The chemical problem at this site on an archaeal thiol reductase, a thioredoxin, was how to grip a surface that offered little charge. It consisted largely of methionine, proline, valine and glycine on loops and helices, with arginines at the margins. A binder had to cover that greasy surface without stranding polar groups, its own or the target's. The binder here was a nanobody, numbered sequentially along its chain rather than by an antibody scheme.

Target sequence: MSNLPAFSEPLENFLNKKGTLEEYLIVDFWAPWCMPCRVLDPVVEELSNDYRGKIGFYQIDADVHPKIAREYEVLGIPTLAFLKADNGKYSVEELGRIVGVQPKHRIEEKIKEYFYS

Starting nanobody: QVQLVESGGGLVQAGGSLRLSCAASGSIFSESVMGWYRQAPGKQRELVAAISYLGYTFYADSVKGRFTISRDNAKNTVYLQMNSLKPGDTAVYYCNLFEFDDDEMLDYWGQGTQVTVSS

Every structure and binding outcome here was computed, and nothing was measured. A script chose the substitutions, and each trial was compared with the parent sequence, meaning the best design up to that point.

In the starting model, the nanobody's Val33, Tyr37, Leu47, Ala50, Asn96 and Phe98 surrounded the target's Met35. CDR2 reached toward the target's Arg38, Val43 and Pro103, while CDR3 lay along its Ile77, Pro78, Val99 and Gly100.

The first trial was S52T, and its predicted effect on binding was unfavorable. Ser52 in CDR2 had only grazed the target's Val39 and Val101. Threonine adds a methyl group close to the backbone, perhaps more than the spot could hold, but the variant gave no reliable pose in which to check.

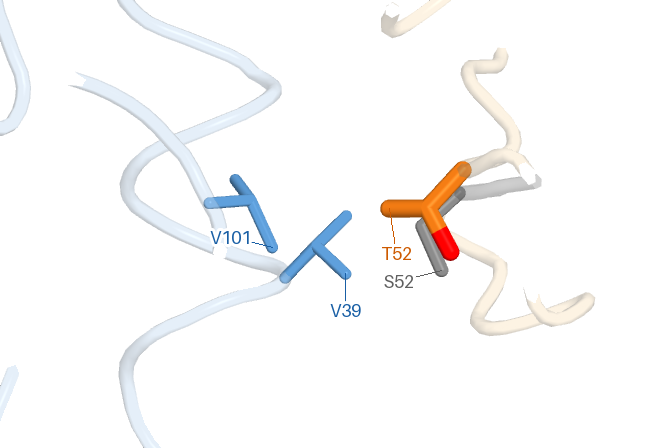
S52T beside the target's Val39 and Val101, with the old side chain gray, the new one orange and target residues blue. Throughout, dashed lines are the polar contacts of just the one model drawn; a bond that most other predictions lack is treated as absent in the text.

The computed verdict on G35V/F58M was reduced binding. Gly35 in CDR1 had been just within reach of the target's Met35, and Phe58 in CDR2 had rested on the target's Arg38. One substitution added branched bulk and the other traded a flat ring for a flexible chain. The variant could not be placed with confidence, and the loss could not be assigned to either.

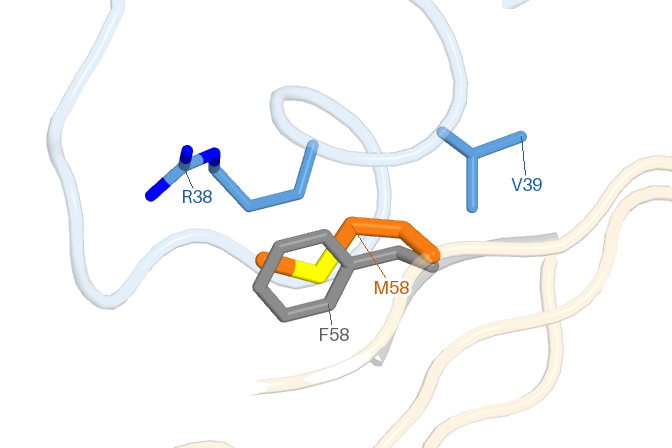
F58M near the target's Arg38 and Val39, with the variant laid onto the earlier pose.

Against the parent sequence, Y56I was predicted to make a better binder. Tyr56 in CDR2 had lain against the target's Val43 and Pro103, whereas the isoleucine settled on the target's Val39. A compact aliphatic side chain probably suited this valine-rich helix better than a long phenol did. Ile56 was carried forward.

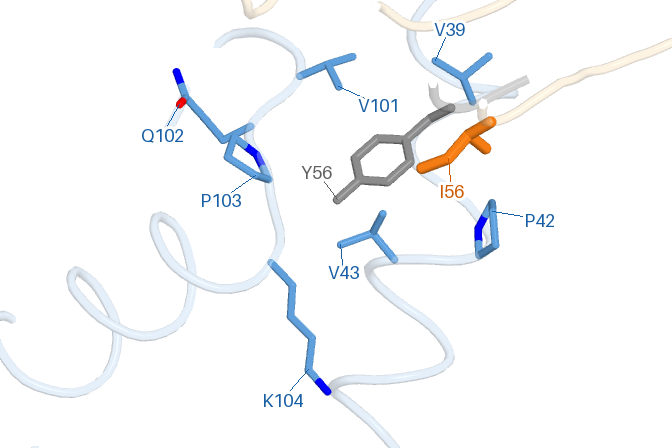
Y56I among the target's Val39, Val43, Pro103 and neighboring residues.

Introduced into the new parent sequence, G35A greatly loosened modelled binding. The glycine's slight contact with the target's Met35 gave way to a model with no dependable pose. That a single methyl group cost so much suggested that the absence of a side chain mattered, perhaps by leaving room for the methionine.

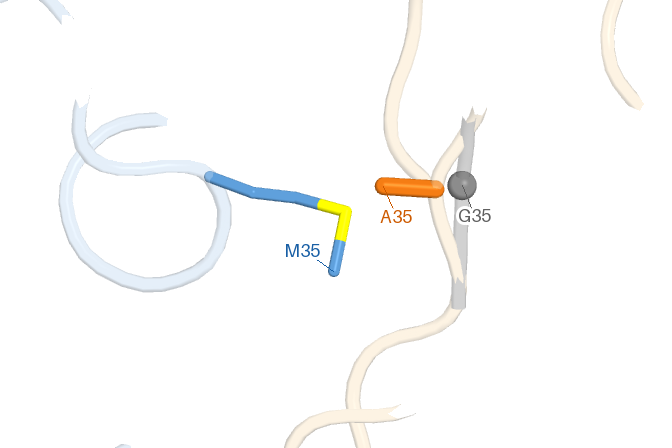
G35A beside the target's Met35, with the variant laid onto the earlier pose.

M34I came out as a downgrade to predicted binding. The nanobody's Met34, in CDR1, had hardly met the target's Met35, and the isoleucine variant found no convincing pose. This position usually points into the nanobody core, so branching may have disturbed the support for the loop. The contacts themselves offered no explanation.

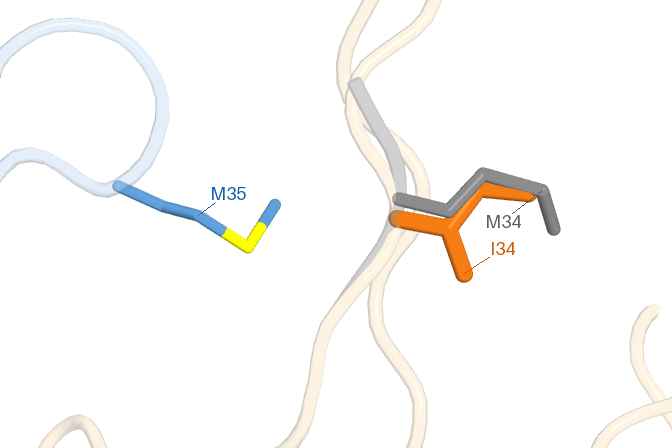
M34I near the target's Met35.

For M105W, the predicted effect on binding was unfavorable. In this parent sequence, Met105 of CDR3 lay against the target's Gly76. A rigid indole may have been harder to fit against that loop than a flexible chain, although the variant's placement was too uncertain to show it.

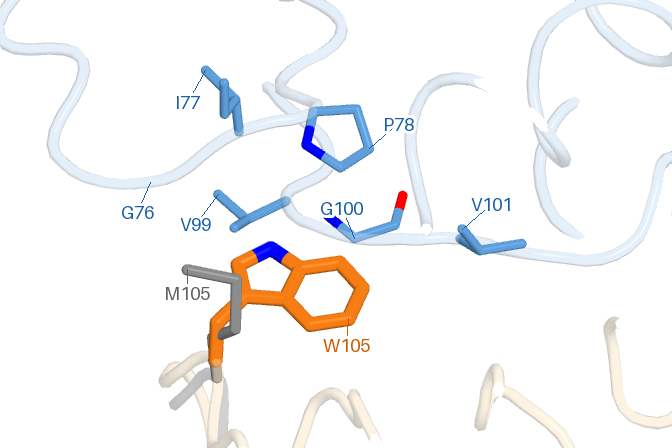
M105W by the target's Gly76, Ile77 and Val99, with the variant laid onto the earlier pose.

The verdict on F98W was greatly improved binding in the prediction. Phe98 in CDR3 had packed against the target's Met35 and Pro36, and the tryptophan kept those same partners. The gain presumably came from covering them more fully, since a broad aromatic face pairs well with both methionine sulfur and a proline ring. Trp98 joined the parent sequence.

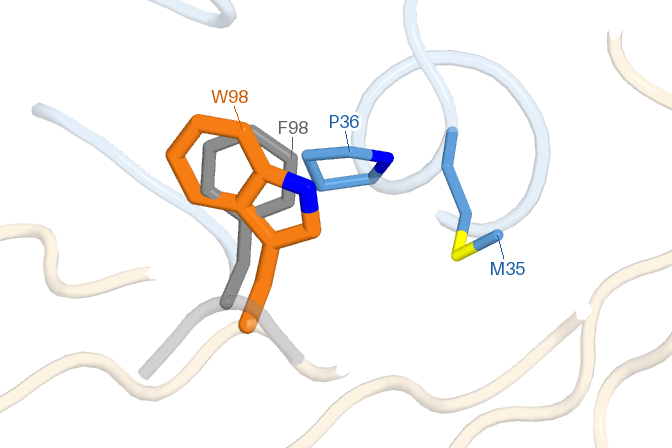
F98W against the target's Met35 and Pro36.

Compared with that design, M105Q was predicted to leave a far poorer binder. Met105 now spanned the target's Gly76, Ile77, Val99 and Gly100. Glutamine exchanged this packing for a hydrogen bond to the Ile77 backbone, and the nanobody's Ser52 also came away from the target's Val39. In this setting, the polar bond apparently did not repay the lost nonpolar contact.

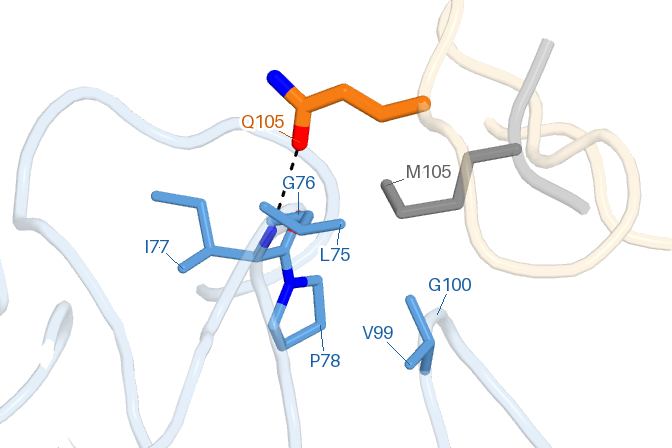
M105Q among the target's Leu75, Gly76, Ile77, Val99 and Gly100.

G35A, tried again with Trp98 present, sharply weakened computed binding. Once more, the glycine's faint touch on the target's Met35 was replaced by no trustworthy pose. The larger ring at position 98 had evidently not made an alanine here tolerable.

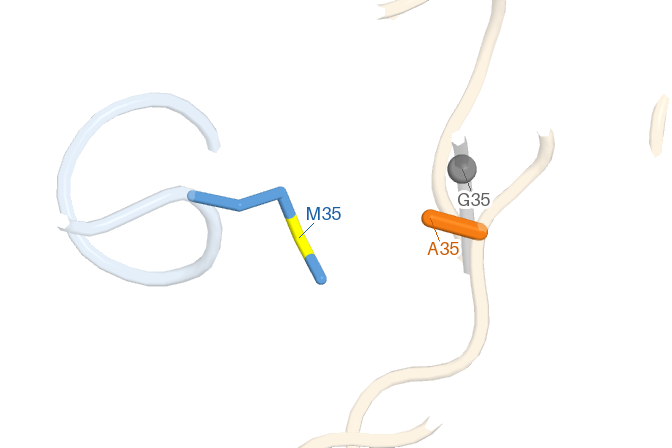
G35A next to the target's Met35.

The pair D103S/M105Q amounted to a predicted downgrade. Position 103 in CDR3 went from brushing the target's Val99 to brushing its Leu75. Gln105 bonded to the target's Ile77 backbone and retained Gly76, but gave up the rest of the methionine's packing.

The pose also shifted. The nanobody's Ile56, Phe58 and Trp98 gained contact with the target's Pro103, Val39 and Trp33, respectively. Meanwhile its Val33 and Ser52 left the target's Val39, and its Tyr37 lost a hydrogen bond to the target's Met35 backbone. The setback was milder than with M105Q alone, possibly because of this rearrangement.

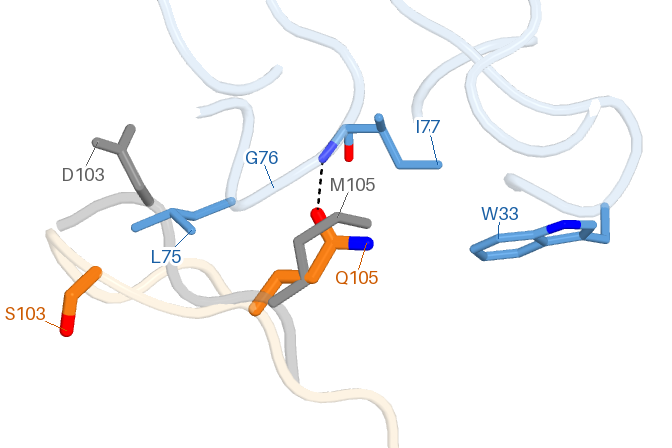
D103S/M105Q near the target's Trp33, Leu75, Gly76 and Ile77, with the old binder laid onto the new pose.

Taken alone, D103S had essentially no predicted effect on binding. The aspartate had only skimmed the target's Val99, and the serine made no lasting contact, so the carboxylate seemed to contribute little. The parent sequence kept Asp103.

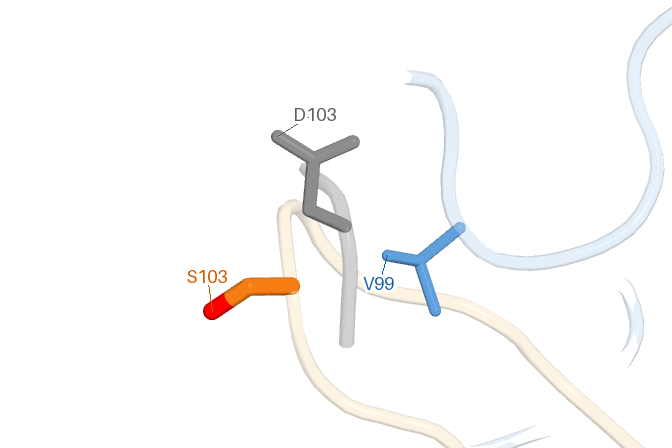
D103S near the target's Val99.

For I51Y/D103S, the computed verdict was much reduced binding. Ile51 in CDR2 and Asp103 had made only marginal contact with the target's Val39 and Val99, respectively, and the variant had no credible pose. Because D103S alone had been neutral, the tyrosine was the likelier cause. Position 51 normally faces inward, where a large ring could distort CDR2.

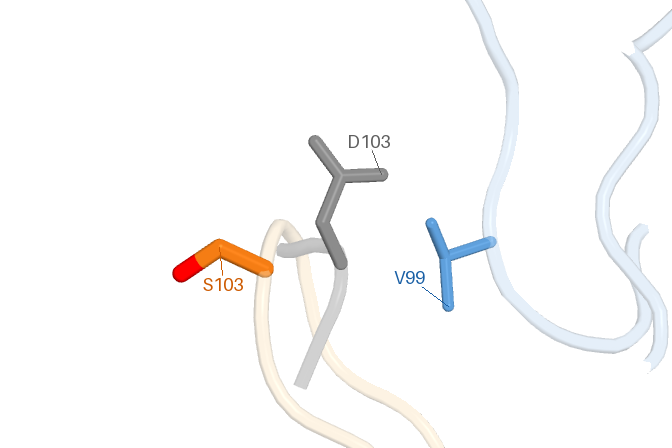
D103S near the target's Val99, with the variant laid onto the earlier pose.

Set against the parent sequence, L54D/F100Y was predicted to give a better binder. In CDR2, Asp54 kept the leucine's contact with the target's Pro103 and added a salt bridge to its Arg106. In CDR3, Phe100 had packed on the target's Pro36, Gly100 and Val101. The tyrosine instead lay on Ile77, Val99 and Gly100 and hydrogen-bonded to the Ile77 backbone.

Elsewhere, the nanobody's Ser52 gained the target's Val101, and Ile56 reached Val43 and Pro103. The nanobody's Val33 lost Val39, and its Tyr37 lost hydrogen bonds to the backbone of the target's Trp33 and Met35. Each substitution paired a polar group while retaining packing, but their shares of the gain could not be separated. Both were carried forward.

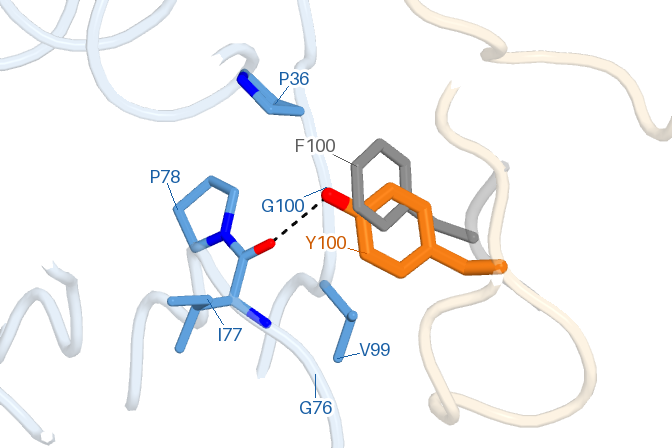
F100Y among the target's Pro36, Ile77, Val99 and Gly100, with the old binder laid onto the new pose.

Built into this design, V33A greatly loosened predicted binding. Val33 in CDR1 had touched the target's Met35, Pro36 and Val101, and alanine kept the first two but fell short of Val101. The nanobody's Tyr37 regained its bond to the target's Trp33 backbone, yet that apparently could not offset a gap in the hydrophobic center.

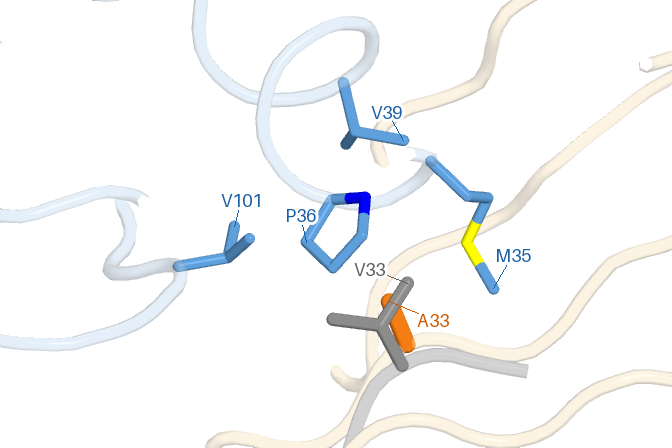
V33A beside the target's Met35, Pro36, Val39 and Val101.

S52N was a step down in modelled binding. Serine had packed against the target's Val101, while asparagine met Val39 instead. The nanobody's Val33 recovered Val39 and its Tyr37 recovered both backbone bonds. However, Asp54 lost the target's Pro103 and the Arg106 salt bridge, and Ile56 lost Val43. Together with S52T, this suggested that CDR2 seated best with a very small residue here.

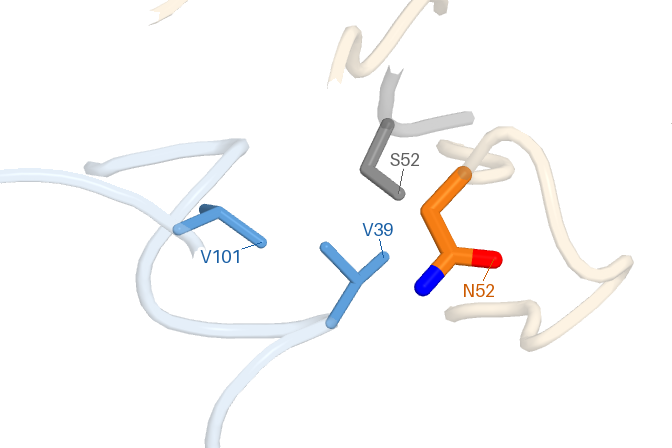
S52N beside the target's Val39 and Val101.

The computed effect of Y100H on binding was unfavorable. Histidine lost the tyrosine's hydrogen bond and packing at the target's Ile77, and only grazed Val99 and Gly100. The nanobody's Met105 picked up the target's Val99 but left Trp33, and Ser52 left Val101. The shorter ring probably could not both cover this patch and reach the backbone.

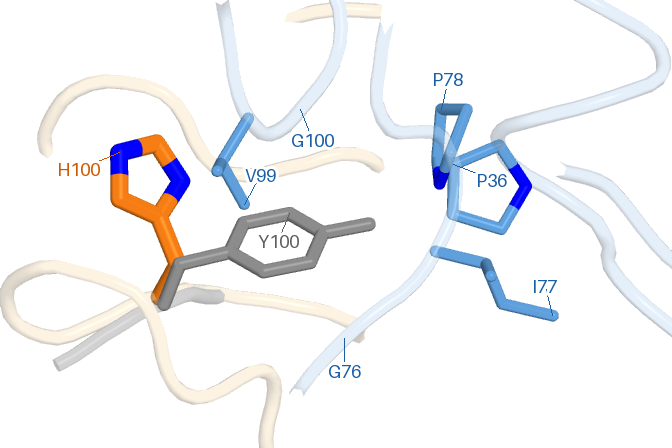
Y100H among the target's Ile77, Val99, Gly100 and neighboring residues.

The prediction for D54T/F58L was reduced binding. Thr54 stayed on the target's Pro103 but had no charge to offer Arg106. Leu58 kept the phenylalanine's partners, the target's Arg38 and Val39, while the nanobody's Asn96 slipped off the target's Met35. The missing salt bridge was a plausible cause, though the smaller side chain at 58 could also have mattered.

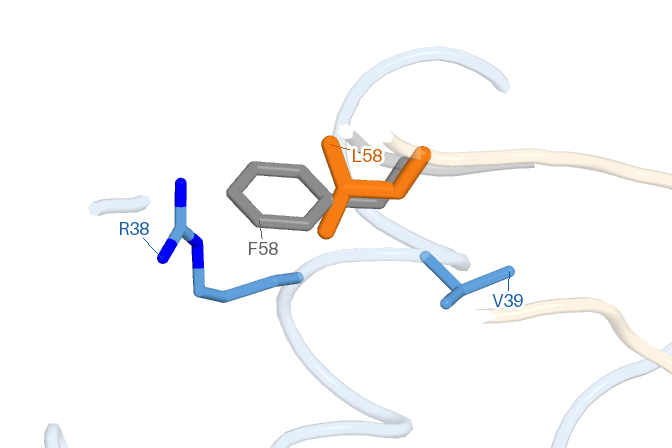
F58L against the target's Arg38 and Val39.

Relative to the parent sequence, T57I/M105Q was predicted to yield a better binder. Position 57 in CDR2 made no steady target contact as either residue. Met105 had been resting on the target's Trp33 and Gly76. Glutamine kept Gly76 and hydrogen-bonded to the Ile77 backbone, while its own main chain bonded to that of the target's Leu75.

Why did glutamine fare differently this time? With Tyr100 covering the target's Val99 and Gly100, the methionine no longer packed there, so replacing it may have cost less. An indirect contribution from Ile57 could not be excluded, and both substitutions were kept.

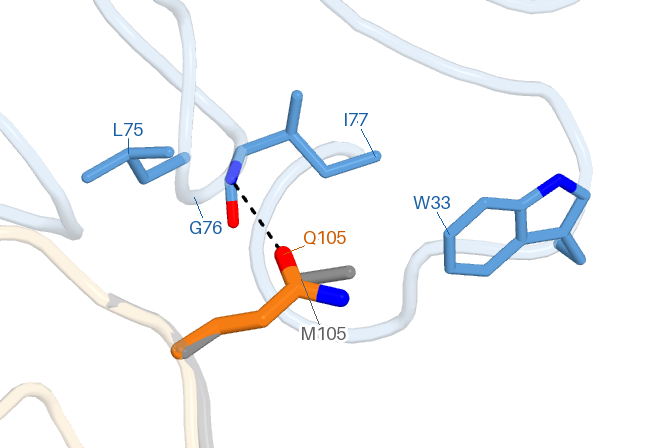
M105Q beside the target's Trp33, Leu75, Gly76 and Ile77.

That design was the best of the run, carrying L54D/Y56I/T57I/F98W/F100Y/M105Q. It was predicted to bind far better than the starting nanobody, with a confidently modelled interface.

Final nanobody: QVQLVESGGGLVQAGGSLRLSCAASGSIFSESVMGWYRQAPGKQRELVAAISYDGIIFYADSVKGRFTISRDNAKNTVYLQMNSLKPGDTAVYYCNLWEYDDDEQLDYWGQGTQVTVSS

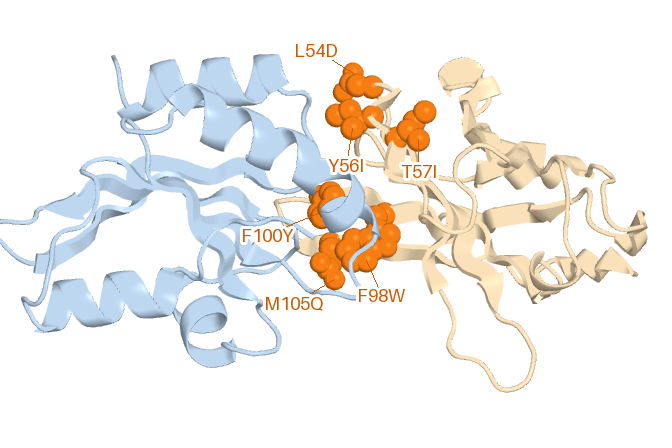
The final complex, with the target pale blue, the nanobody pale orange and side chains that differ from the start as orange spheres.

Overall, the predictions favored a close hydrophobic enclosure of the target's Met35 and Pro36. On the nanobody, that meant a broad tryptophan at 98, a valine at 33 that also reached the target's Val101, and no side chain at 35. The untested Tyr37, Leu47, Ala50 and Asn96 completed the enclosure. In CDR2, the models preferred a small serine at 52, an aliphatic isoleucine at 56 against the target's Val39, Val43 and Pro103, and a retained phenylalanine at 58 over Arg38.

Around that center, the favored designs matched polar groups to definite partners. The nanobody's Asp54 and Glu31 paired with the target's Arg106, and its Tyr100, Asp103 and Gln105 bonded to the target's backbone from Leu75 to Ile77. Glutamine at 105 was favored only in the design that also had Asp54, Ile57 and Tyr100. The predictions argued against adding bulk at nanobody positions 35, 52, 105 and probably 51, swapping the methionine at 34 for isoleucine, shortening the side chains at 33 or 100, and buying a hydrogen bond at the price of broad nonpolar packing.